# Mutating a nanobody against a ribonuclease P protein

The site considered here, on the ribonuclease P protein component of a Deltaproteobacteria bacterium, poses a mixed chemical problem. It combines a stretch rich in lysine and arginine, a group of leucines and a tail rich in proline and glycine, so a binder must accommodate both charged and nonpolar surfaces. All structures and binding outcomes described here are computed, not measured.

Target sequence: MKGKEGSSFSKEERLLRPEDFTRVRKSGKRLSTRSFNLYLLQNGLGTRRLGIAVSAKTGGAVKRNRIKRLLREFFRQNKALFPDSTDVFISVKTLEHAAGLKCVEEELKKALGPPGPASG

Starting nanobody: QVQLVESGGGLVQAGGSLRLSCAASGRTSSNQDMGWFRQAPGKERESVAAIYPSLDWTHYADSVKGRFTISRDNSKNTVYLQMNSLKPEDTAVYYCAAEDPDNPKGLGDFAYWGQGTQVTVSS

Structure prediction before any mutation:
């Protein structure tokens, strides 16, 4: 019953359990962008789930909380870009290029968006 | 490295059907993401369909939804594109593409490409 496309980010859409986090990181498909590593794993649950990790070495608590808010906002507004029934774990590599929502959106839309024209 | 060979193109009347095949050889896996792209004269190459085995997920361009079906033979490294209800607008060179499984940058990021097969749909 979790087919709703909206701007909410419910408890059922959160990837919180340590064993789920480990499974997605170890077994998932890894996509790497300038600022993020994304790990994707089909879950069979009928819902998309998002987990976020930002290590203390990336920046101070205010900056870390800000990037988490930006990533949650991206997920809320762009659920259709995420494959159905998929766990997505996002590990933040750096805050250097993720200054605001526009930058976060640009990187993640390229990583999650439909196939585009081939380069070359 | 991966080699991709497309086949099944040709000339067909509008409303007709064709089935394209893409045989992959070299460094391949059953979990490798693959897709079909096309390029019409004077236009940029565009995505048609993609199959993501590790995610049990497929994607189609809006212009082909309901008419084209991408599929994979589980026993082979072969991907198919079944094209039904063809229109003159579908005329293009069709390319098979495959991801580099060691360095994927996005769901639409394909590193290996075939030489293409021509599909011509006459009115």
């Amino acid at each position: 019953m979790k087919g709703k496309e909206g701007s909410s980010f419910s408890k059922e859409e959160r990837l919180l359990r340590p064993e789920d986090f480990t499974r997605v990181r170890k077994s998932g498909k890894r996509l790497s962008t300038r600022s993020f590593n994304l790990y994707l794993l089909q879950n069979g649950l009928g819902t998309r789930r998002l987990g976020i990790a930002v290590s203390a070495k990336t920046g101070g608590a205010v900056k870390r909380n800000r990037i988490k808010r930006l990533l949650r906002e991206f997920f809320r507004q762009n659920k259709a870009l995420f494959p159905d029934s998929t766990d997505v774990f996002i590990s933040v590599k750096t805050l250097e290029h993720a200054a605001g929502l526009k930058c976060v959106e640009e990187e993640l839309k390229k990583a999650l968006g439909p196939p585009g024209p081939a380069s070359g | 490295q991966v080699q991709l060979v497309e086949s099944g193109g040709g000339l067909v009347q509008a409303g007709g059907s064709l089935r394209l095949s893409c045989a992959a050889s070299g460094r391949t896996s059953s979990n490798q993401d693959m897709g079909w792209f096309r390029q019409a004269p004077g236009k940029e190459r565009e995505s048609v369909a993609a199959i993501y085995p590790s995610l049990d997920w497929t994607h189609y361009a809006d212009s082909v939804k309901g008419r084209f079906t991408i599929s994979r033979d589980n026993s082979k490294n072969t991907v198919y594109l079944q094209m039904n209800s063809l229109k003159p607008e579908d005329t293009a060179v069709y390319y098979c593409a495959a991801e580099d499984p060691d360095n994927p940058k996005g769901l639409g990021d394909f590193a290996y490409w075939g030489q293409g097969t021509q599909v011509t749909v006459s009115s």

Both chains are numbered sequentially, without an antibody numbering scheme. Every mutation is in the nanobody, and each mutant is built on and compared with the best design so far.

At the start, the nanobody's Asp33 (CDR1) and Glu99 (CDR3) form salt bridges with target Lys29. CDR2 lies against target Leu40, Pro83 and Pro114, while framework residues meet the tail at target Pro115 and Ala118.

## P104S and K105R

In CDR3, Pro104 grazes target residues Lys29 to Ser32, and Lys105 grazes target Leu31, Ser32 and Ala111. The pair seems to enhance predicted affinity and is carried forward. Ser104 makes a backbone hydrogen bond with target Ser32, and Arg105 extends its light contacts to target Thr33 and Arg34. Replacing proline frees a backbone NH, which may help, but neither mutation is tested alone.

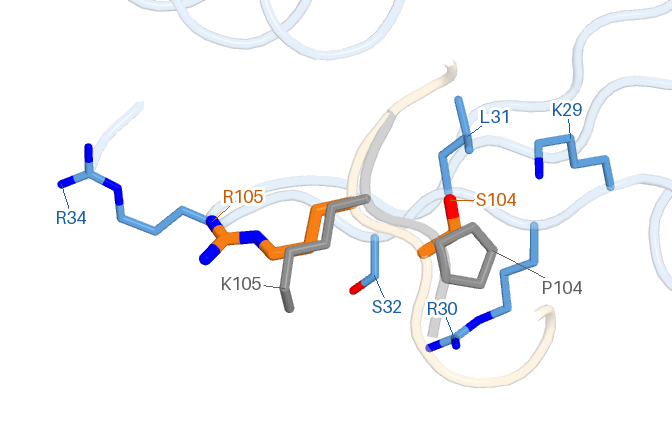
P104S and K105R beside target Lys29 to Ser32 and Arg34, with old side chains in gray, new ones in orange and target residues in blue. The close-ups each come from a single predicted structure, whose polar contacts are dashed; the text follows the consensus of the predictions, so the two can differ.

## D33S, A50P, H59Y and E99Y

Asp33 and Glu99 both pair with target Lys29. In CDR2, Ala50 brushes target Pro115, and His59 rests on target Pro114 and Pro115. As a result of these mutations, predicted affinity falls sharply, and they are discarded. The mutant cannot be placed reliably on the target. Losing both acidic partners of the lysine is a plausible cause, although proline could also distort the strand at position 50.

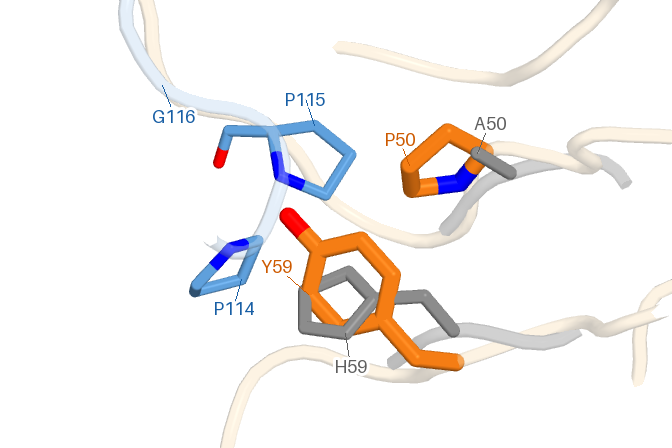
H59Y and A50P, superimposed on the earlier pose, beside target Pro114, Pro115 and Gly116.

## L55M

Leu55 of CDR2 packs against target Leu40. The modelled outcome of L55M is a less stable complex, so leucine stays. Methionine keeps that contact and also reaches target Pro83. The contacts do not explain the decline, though the more flexible chain may cost more to immobilize.

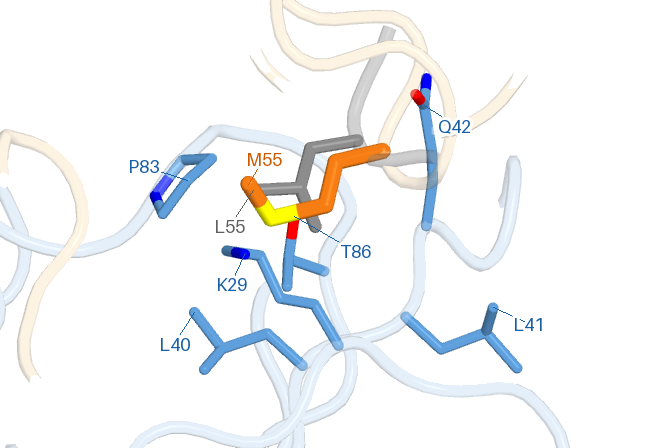
L55M among target Lys29, Leu40, Leu41, Gln42, Pro83 and Thr86.

## S54D and G106Y

Ser54 of CDR2 lies at the edge of target Lys29 and Gln42, and Gly106 of CDR3 lightly touches target Leu31 and Ala111. This variant behaves in the model as a severely compromised binder and is dropped. No dependable binding arrangement emerges. The new charge or the bulky ring could be responsible.

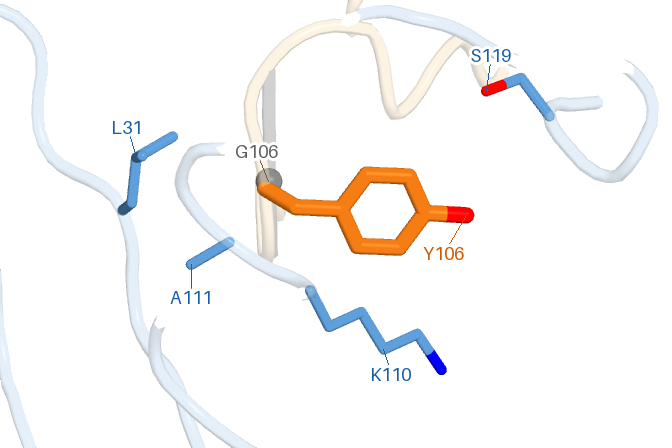
G106Y near target Leu31, Lys110, Ala111 and Ser119.

## R105Q

Arg105 makes only light contacts, with target Leu31 to Arg34 and Ala111. R105Q seems to diminish predicted affinity greatly, and arginine is retained. The position of the nanobody becomes uncertain. Such faint contacts hardly account for this, but the single change suggests that arginine's reach or charge matters.

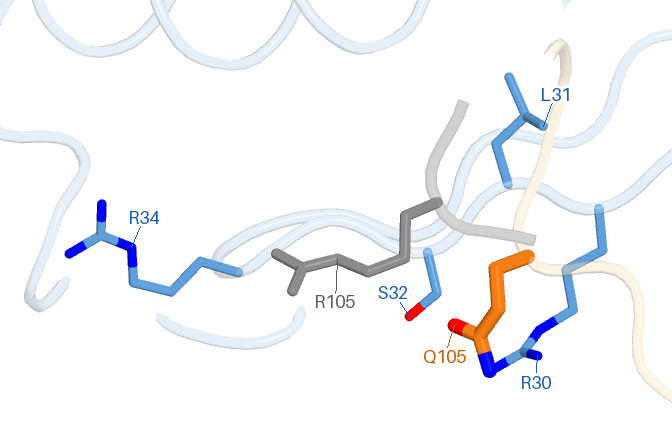
R105Q, overlaid on the earlier pose, beside target Arg30, Leu31, Ser32 and Arg34.

## D56S

Asp56 of CDR2 packs against target Gln42. As a result of D56S, predicted affinity increases substantially, and this mutant becomes the best design so far. Ser56 hydrogen-bonds to Gln42, and the pose shifts. The nanobody's Ser47 now bonds to the backbone of target Pro115, its Ala50 packs on that proline, and its Leu55 reaches target Pro83.

CDR3 also settles differently. Ser104 exchanges target Ser32 for a backbone hydrogen bond to target Lys29. Arg105 bonds to the backbone of target Arg25, Lys26 and Gly28, and both Arg105 and Leu107 pair backbone to backbone with target Arg30. A small neutral hydroxyl probably suits the glutamine better than a carboxylate does, permitting this wider rearrangement.

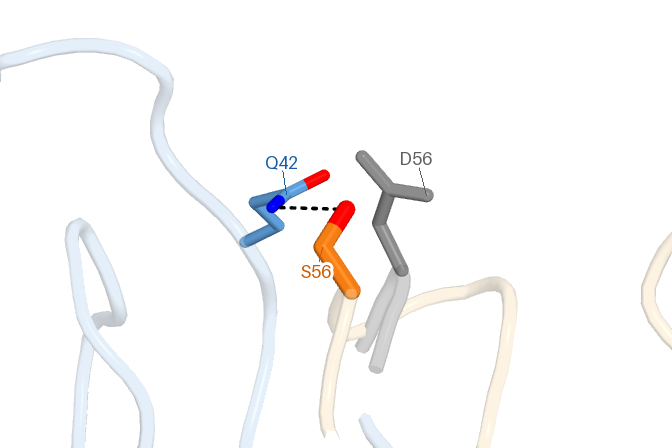
D56S beside target Gln42.

## L55T, S104A, R105N and G106Q

Leu55 rests on target Leu40, Leu41 and Pro83. Ser104 and Arg105 make the hydrogen bonds just described, and Gly106 skims target Lys29 and Arg30. The computed outcome is a strongly destabilized complex, and the set is rejected. The nanobody adopts a different pose, with Thr55 at target Leu31, Ser32 and Ala111, and Ala104 on target Arg30. Asn105 only grazes target Asn37, and Gln106 has no lasting partner. Removing a nonpolar anchor together with arginine's hydrogen bonds may leave too little to hold the former arrangement.

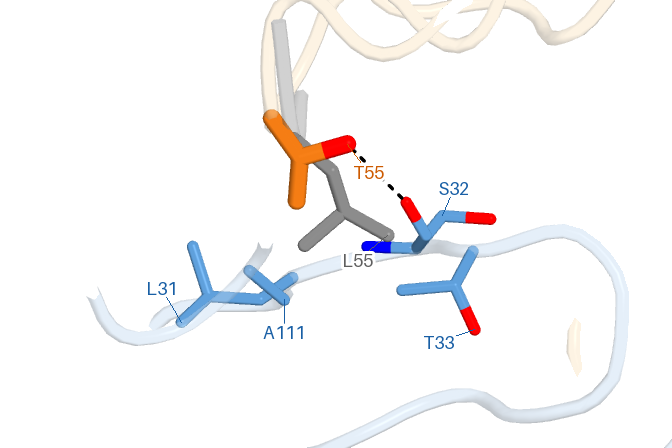
L55T, with the previous nanobody superimposed on the new pose, near target Leu31, Ser32, Thr33 and Ala111.

## S54E

Ser54 remains in marginal contact with target Lys29 and Gln42. Variant S54E is predicted to be a much poorer binder and is not kept. The model finds no convincing placement for it. Both mutants with an acid here fare badly, so a nearby lysine does not guarantee a useful salt bridge. Lys29 already has two acidic partners, and a third may crowd or repel them.

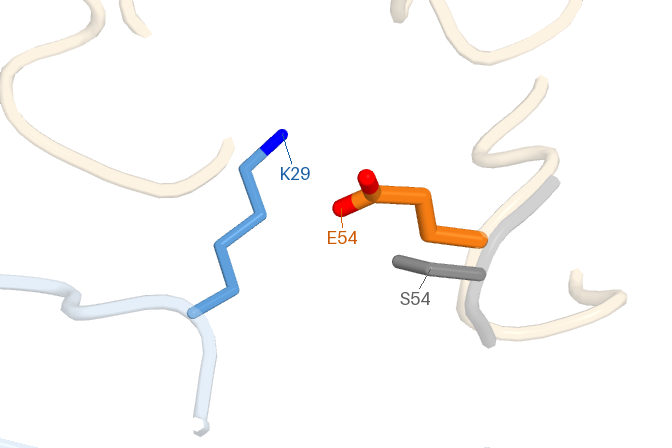
S54E near target Lys29.

## S54I and S104H

These mutations replace the same peripheral Ser54 and also Ser104, whose backbone bonds to target Lys29. Together they seem to lower predicted affinity, and both serines stay. Ile54 makes only the same faint contacts, His104 preserves the backbone bond, and the nanobody's Trp57 loses target Phe82. The added bulk apparently gains nothing, though the cause of the decline is unclear.

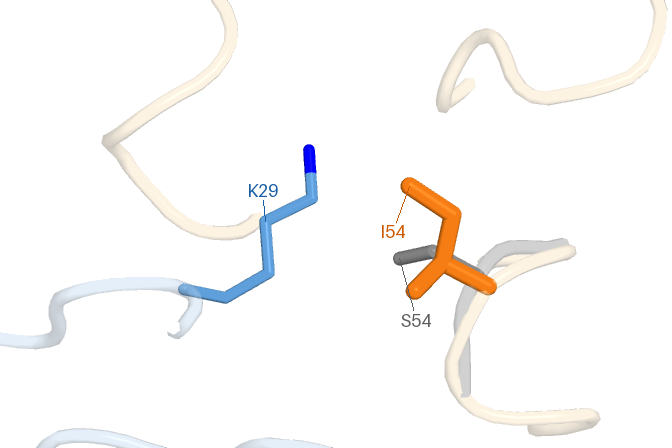
S54I near target Lys29.

## Y52A and L107R

Tyr52 of CDR2 just reaches target Pro115. Leu107 of CDR3 packs on target Lys29 and pairs with the backbone of target Arg30. As a result of the two mutations, computed affinity drops steeply, and neither is adopted. No reliable pose is obtained. Arginine may be repelled by the two basic residues, or removing the tyrosine ring may leave CDR2 poorly supported.

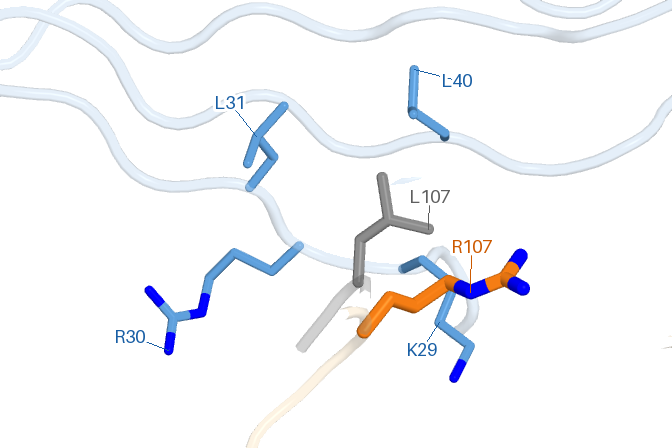
L107R, placed on the earlier pose, among target Lys29, Arg30, Leu31 and Leu40.

## A50F and G106T

Ala50 sits against target Pro115, while Gly106 barely reaches target Lys29 and Arg30. The predicted outcome is a more stable complex, and both mutations are carried forward. Phe50 covers target Pro114 as well as Pro115, whereas Thr106 remains peripheral. Aromatic rings pack well against proline, making phenylalanine the likelier contributor, although its effect is not isolated.

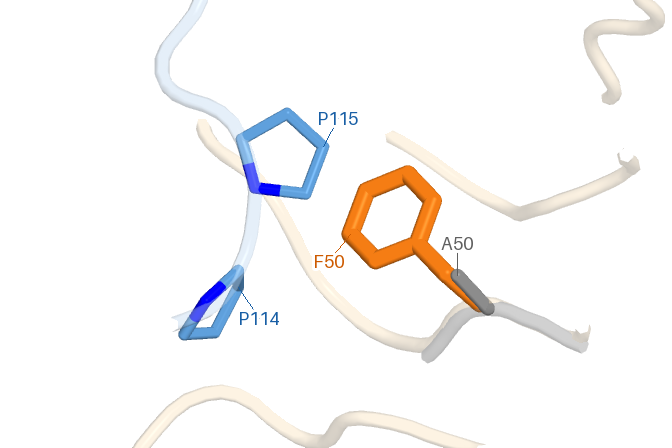
A50F against target Pro114 and Pro115.

## S104N

Ser104 holds target Lys29 through a backbone hydrogen bond. Variant S104N behaves in the model as roughly equivalent to the best design so far, which keeps its serine. Asparagine makes the same bond, as expected for a contact that does not use the nanobody's side chain.

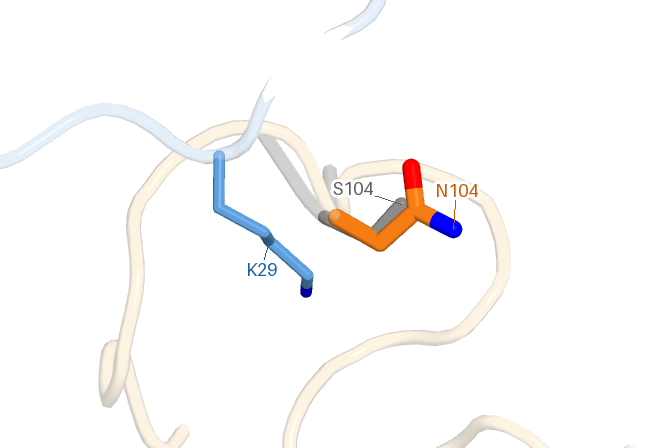
S104N beside target Lys29.

## D33N and L107F

Asp33 forms a salt bridge with target Lys29, and Leu107 packs on that lysine while bonding to the backbone of target Arg30. The pair seems to reduce predicted affinity severely and is set aside. Asn33 scarcely contacts the lysine. Phe107 adds packing on target Leu31 and Leu40, but the nanobody's Phe50 loses target Pro114 and its Trp57 loses target Phe82. The broken salt bridge is a likely cause, though the larger ring may also displace its neighbours.

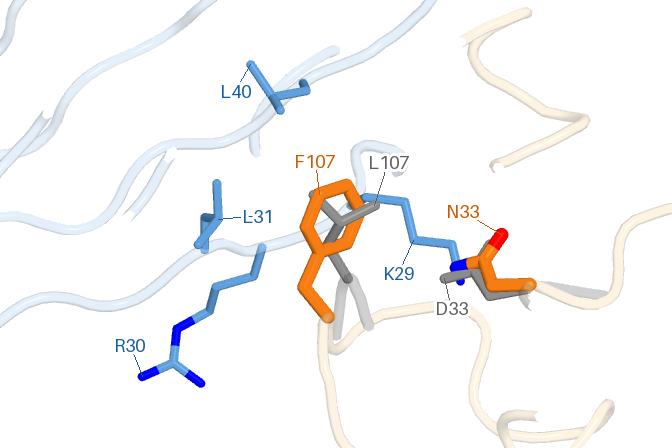
L107F and D33N among target Lys29, Arg30, Leu31 and Leu40.

## H59I, T106E, L107Q and D109S

His59 bonds to the backbone of target Leu112 and Gly113 and packs on target Gly113 and Pro114. In CDR3, Thr106 and Leu107 lie by target Lys29 and Arg30, and Asp109 has no steady partner. As a result of these mutations, predicted affinity increases, giving a new best design so far.

Glu106 packs on target Arg30 and forms a salt bridge with it. Gln107 keeps the backbone pairing and rests on target Leu31. Ile59 retains histidine's packing without its hydrogen bonds, and Ser109 stays unengaged. The new charge pair is an attractive explanation, but the four contributions cannot be separated.

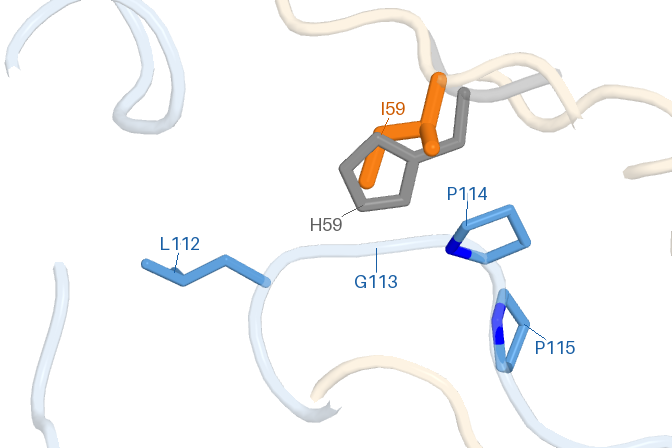
H59I beside target Leu112, Gly113, Pro114 and Pro115.

## F50L and Q107E

Phe50 covers target Pro114 and Pro115, and Gln107 contacts target Arg30 and Leu31. The modelled outcome is a far less stable complex, so both mutations are abandoned. The mutant has no well-defined pose. Leucine may fit the prolines less well, or glutamate may be costly to bury beside Leu31 and next to the nanobody's own Glu106.

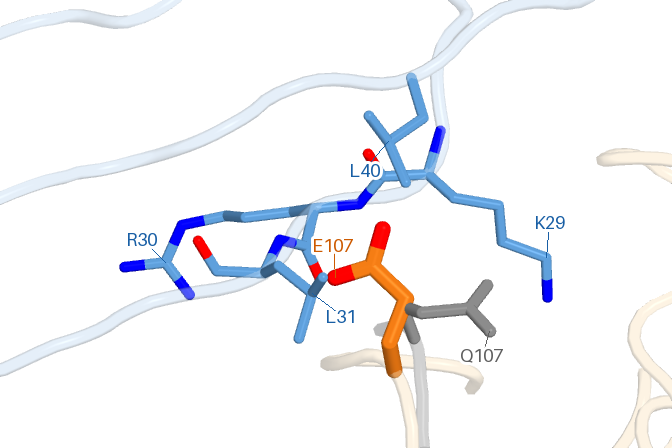
Q107E, overlaid on the earlier pose, among target Lys29, Arg30, Leu31 and Leu40.

## I59T, S104G, G108S and F110Y

Ile59 packs on target Gly113 and Pro114, and Ser104 bonds to target Lys29. In CDR3, Gly108 brushes target Pro115, and Phe110 packs against it. This variant is predicted to be a weaker binder and is not pursued. Thr59 and Tyr110 preserve their packing, and Ser108 gains a hydrogen bond to Lys29. However, Gly104 loses steady contact, and the nanobody's Glu106 no longer packs on target Arg30. Glycine may loosen the loop, although any of the four could contribute.

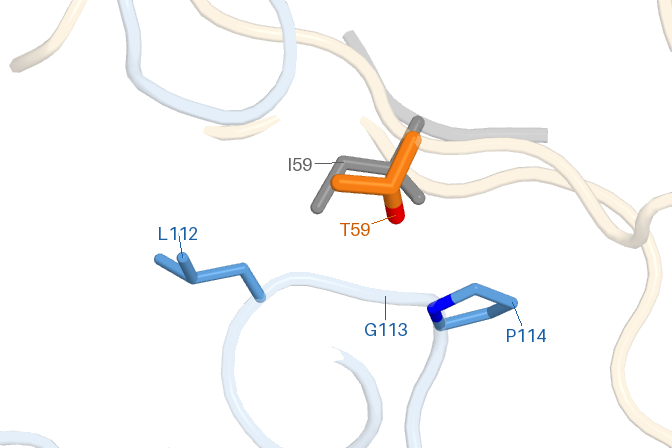
I59T beside target Leu112, Gly113 and Pro114.

## Q107V

Gln107 pairs with the backbone of target Arg30 and packs on target Leu31. Q107V seems to leave predicted affinity essentially intact, and glutamine is kept. Valine preserves both contacts and adds packing on target Lys29, which the nanobody's Leu55 gives up. The backbone bond probably matters more here than the choice between these two neutral side chains.

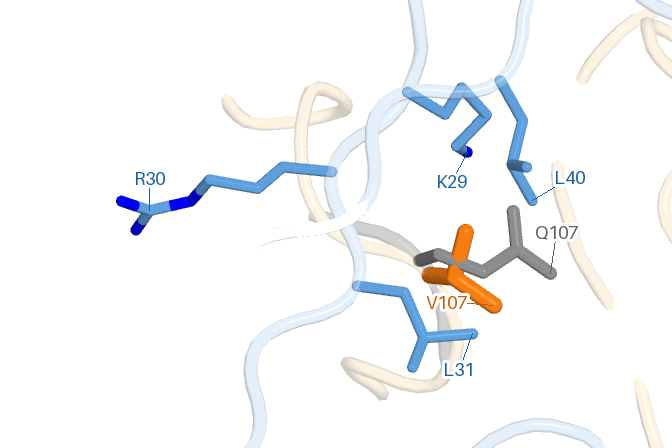
Q107V among target Lys29, Arg30, Leu31 and Leu40.

## The resulting design

The best design overall is the mutant that introduces H59I, T106E, L107Q and D109S. Relative to the start, it carries A50F, D56S, H59I, P104S, K105R, G106E, L107Q and D109S. It is predicted to bind far better than the starting nanobody, and its interface is modelled with confidence.

Final sequence: QVQLVESGGGLVQAGGSLRLSCAASGRTSSNQDMGWFRQAPGKERESVAFIYPSLSWTIYADSVKGRFTISRDNSKNTVYLQMNSLKPEDTAVYYCAAEDPDNSREQGSFAYWGQGTQVTVSS

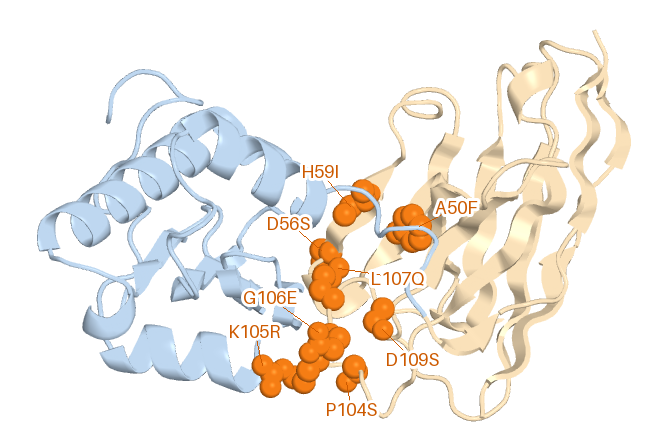
The whole final complex, with the target in pale blue, the nanobody in pale orange and side chains that differ from the start as orange spheres.

## What this target asks of a binder

Along the basic stretch, the predictions favor acids at nanobody positions 33 and 99 for target Lys29, and glutamate at 106 for target Arg30, though none is tested alone. They also favor arginine at 105, which bonds to the target backbone despite the positive charges nearby. Positions 104 and 107 work largely through their own backbones, accepting serine or asparagine and glutamine or valine, respectively.

Around target Leu40 and Pro83, the favored surface is nonpolar, supplied by the nanobody's Leu55 and Trp57. Beside it, serine at 56 hydrogen-bonds to target Gln42 and gives the clearest predicted gain from a single mutation. The target's proline-rich tail is met by nanobody Phe37, Phe50, Ile59 and Phe110, with a hydrogen bond from Ser47.

The predictions argue against glutamate at 54, aspartate at 56, methionine at 55 and glutamine at 105. Less certainly, because these changes occur only in combinations, they disfavor neutralizing Asp33, placing either charge at 107 or putting glycine at 104. Acids appear useful only where they can pair with a particular basic residue, and extra contacts alone do not ensure better predicted binding.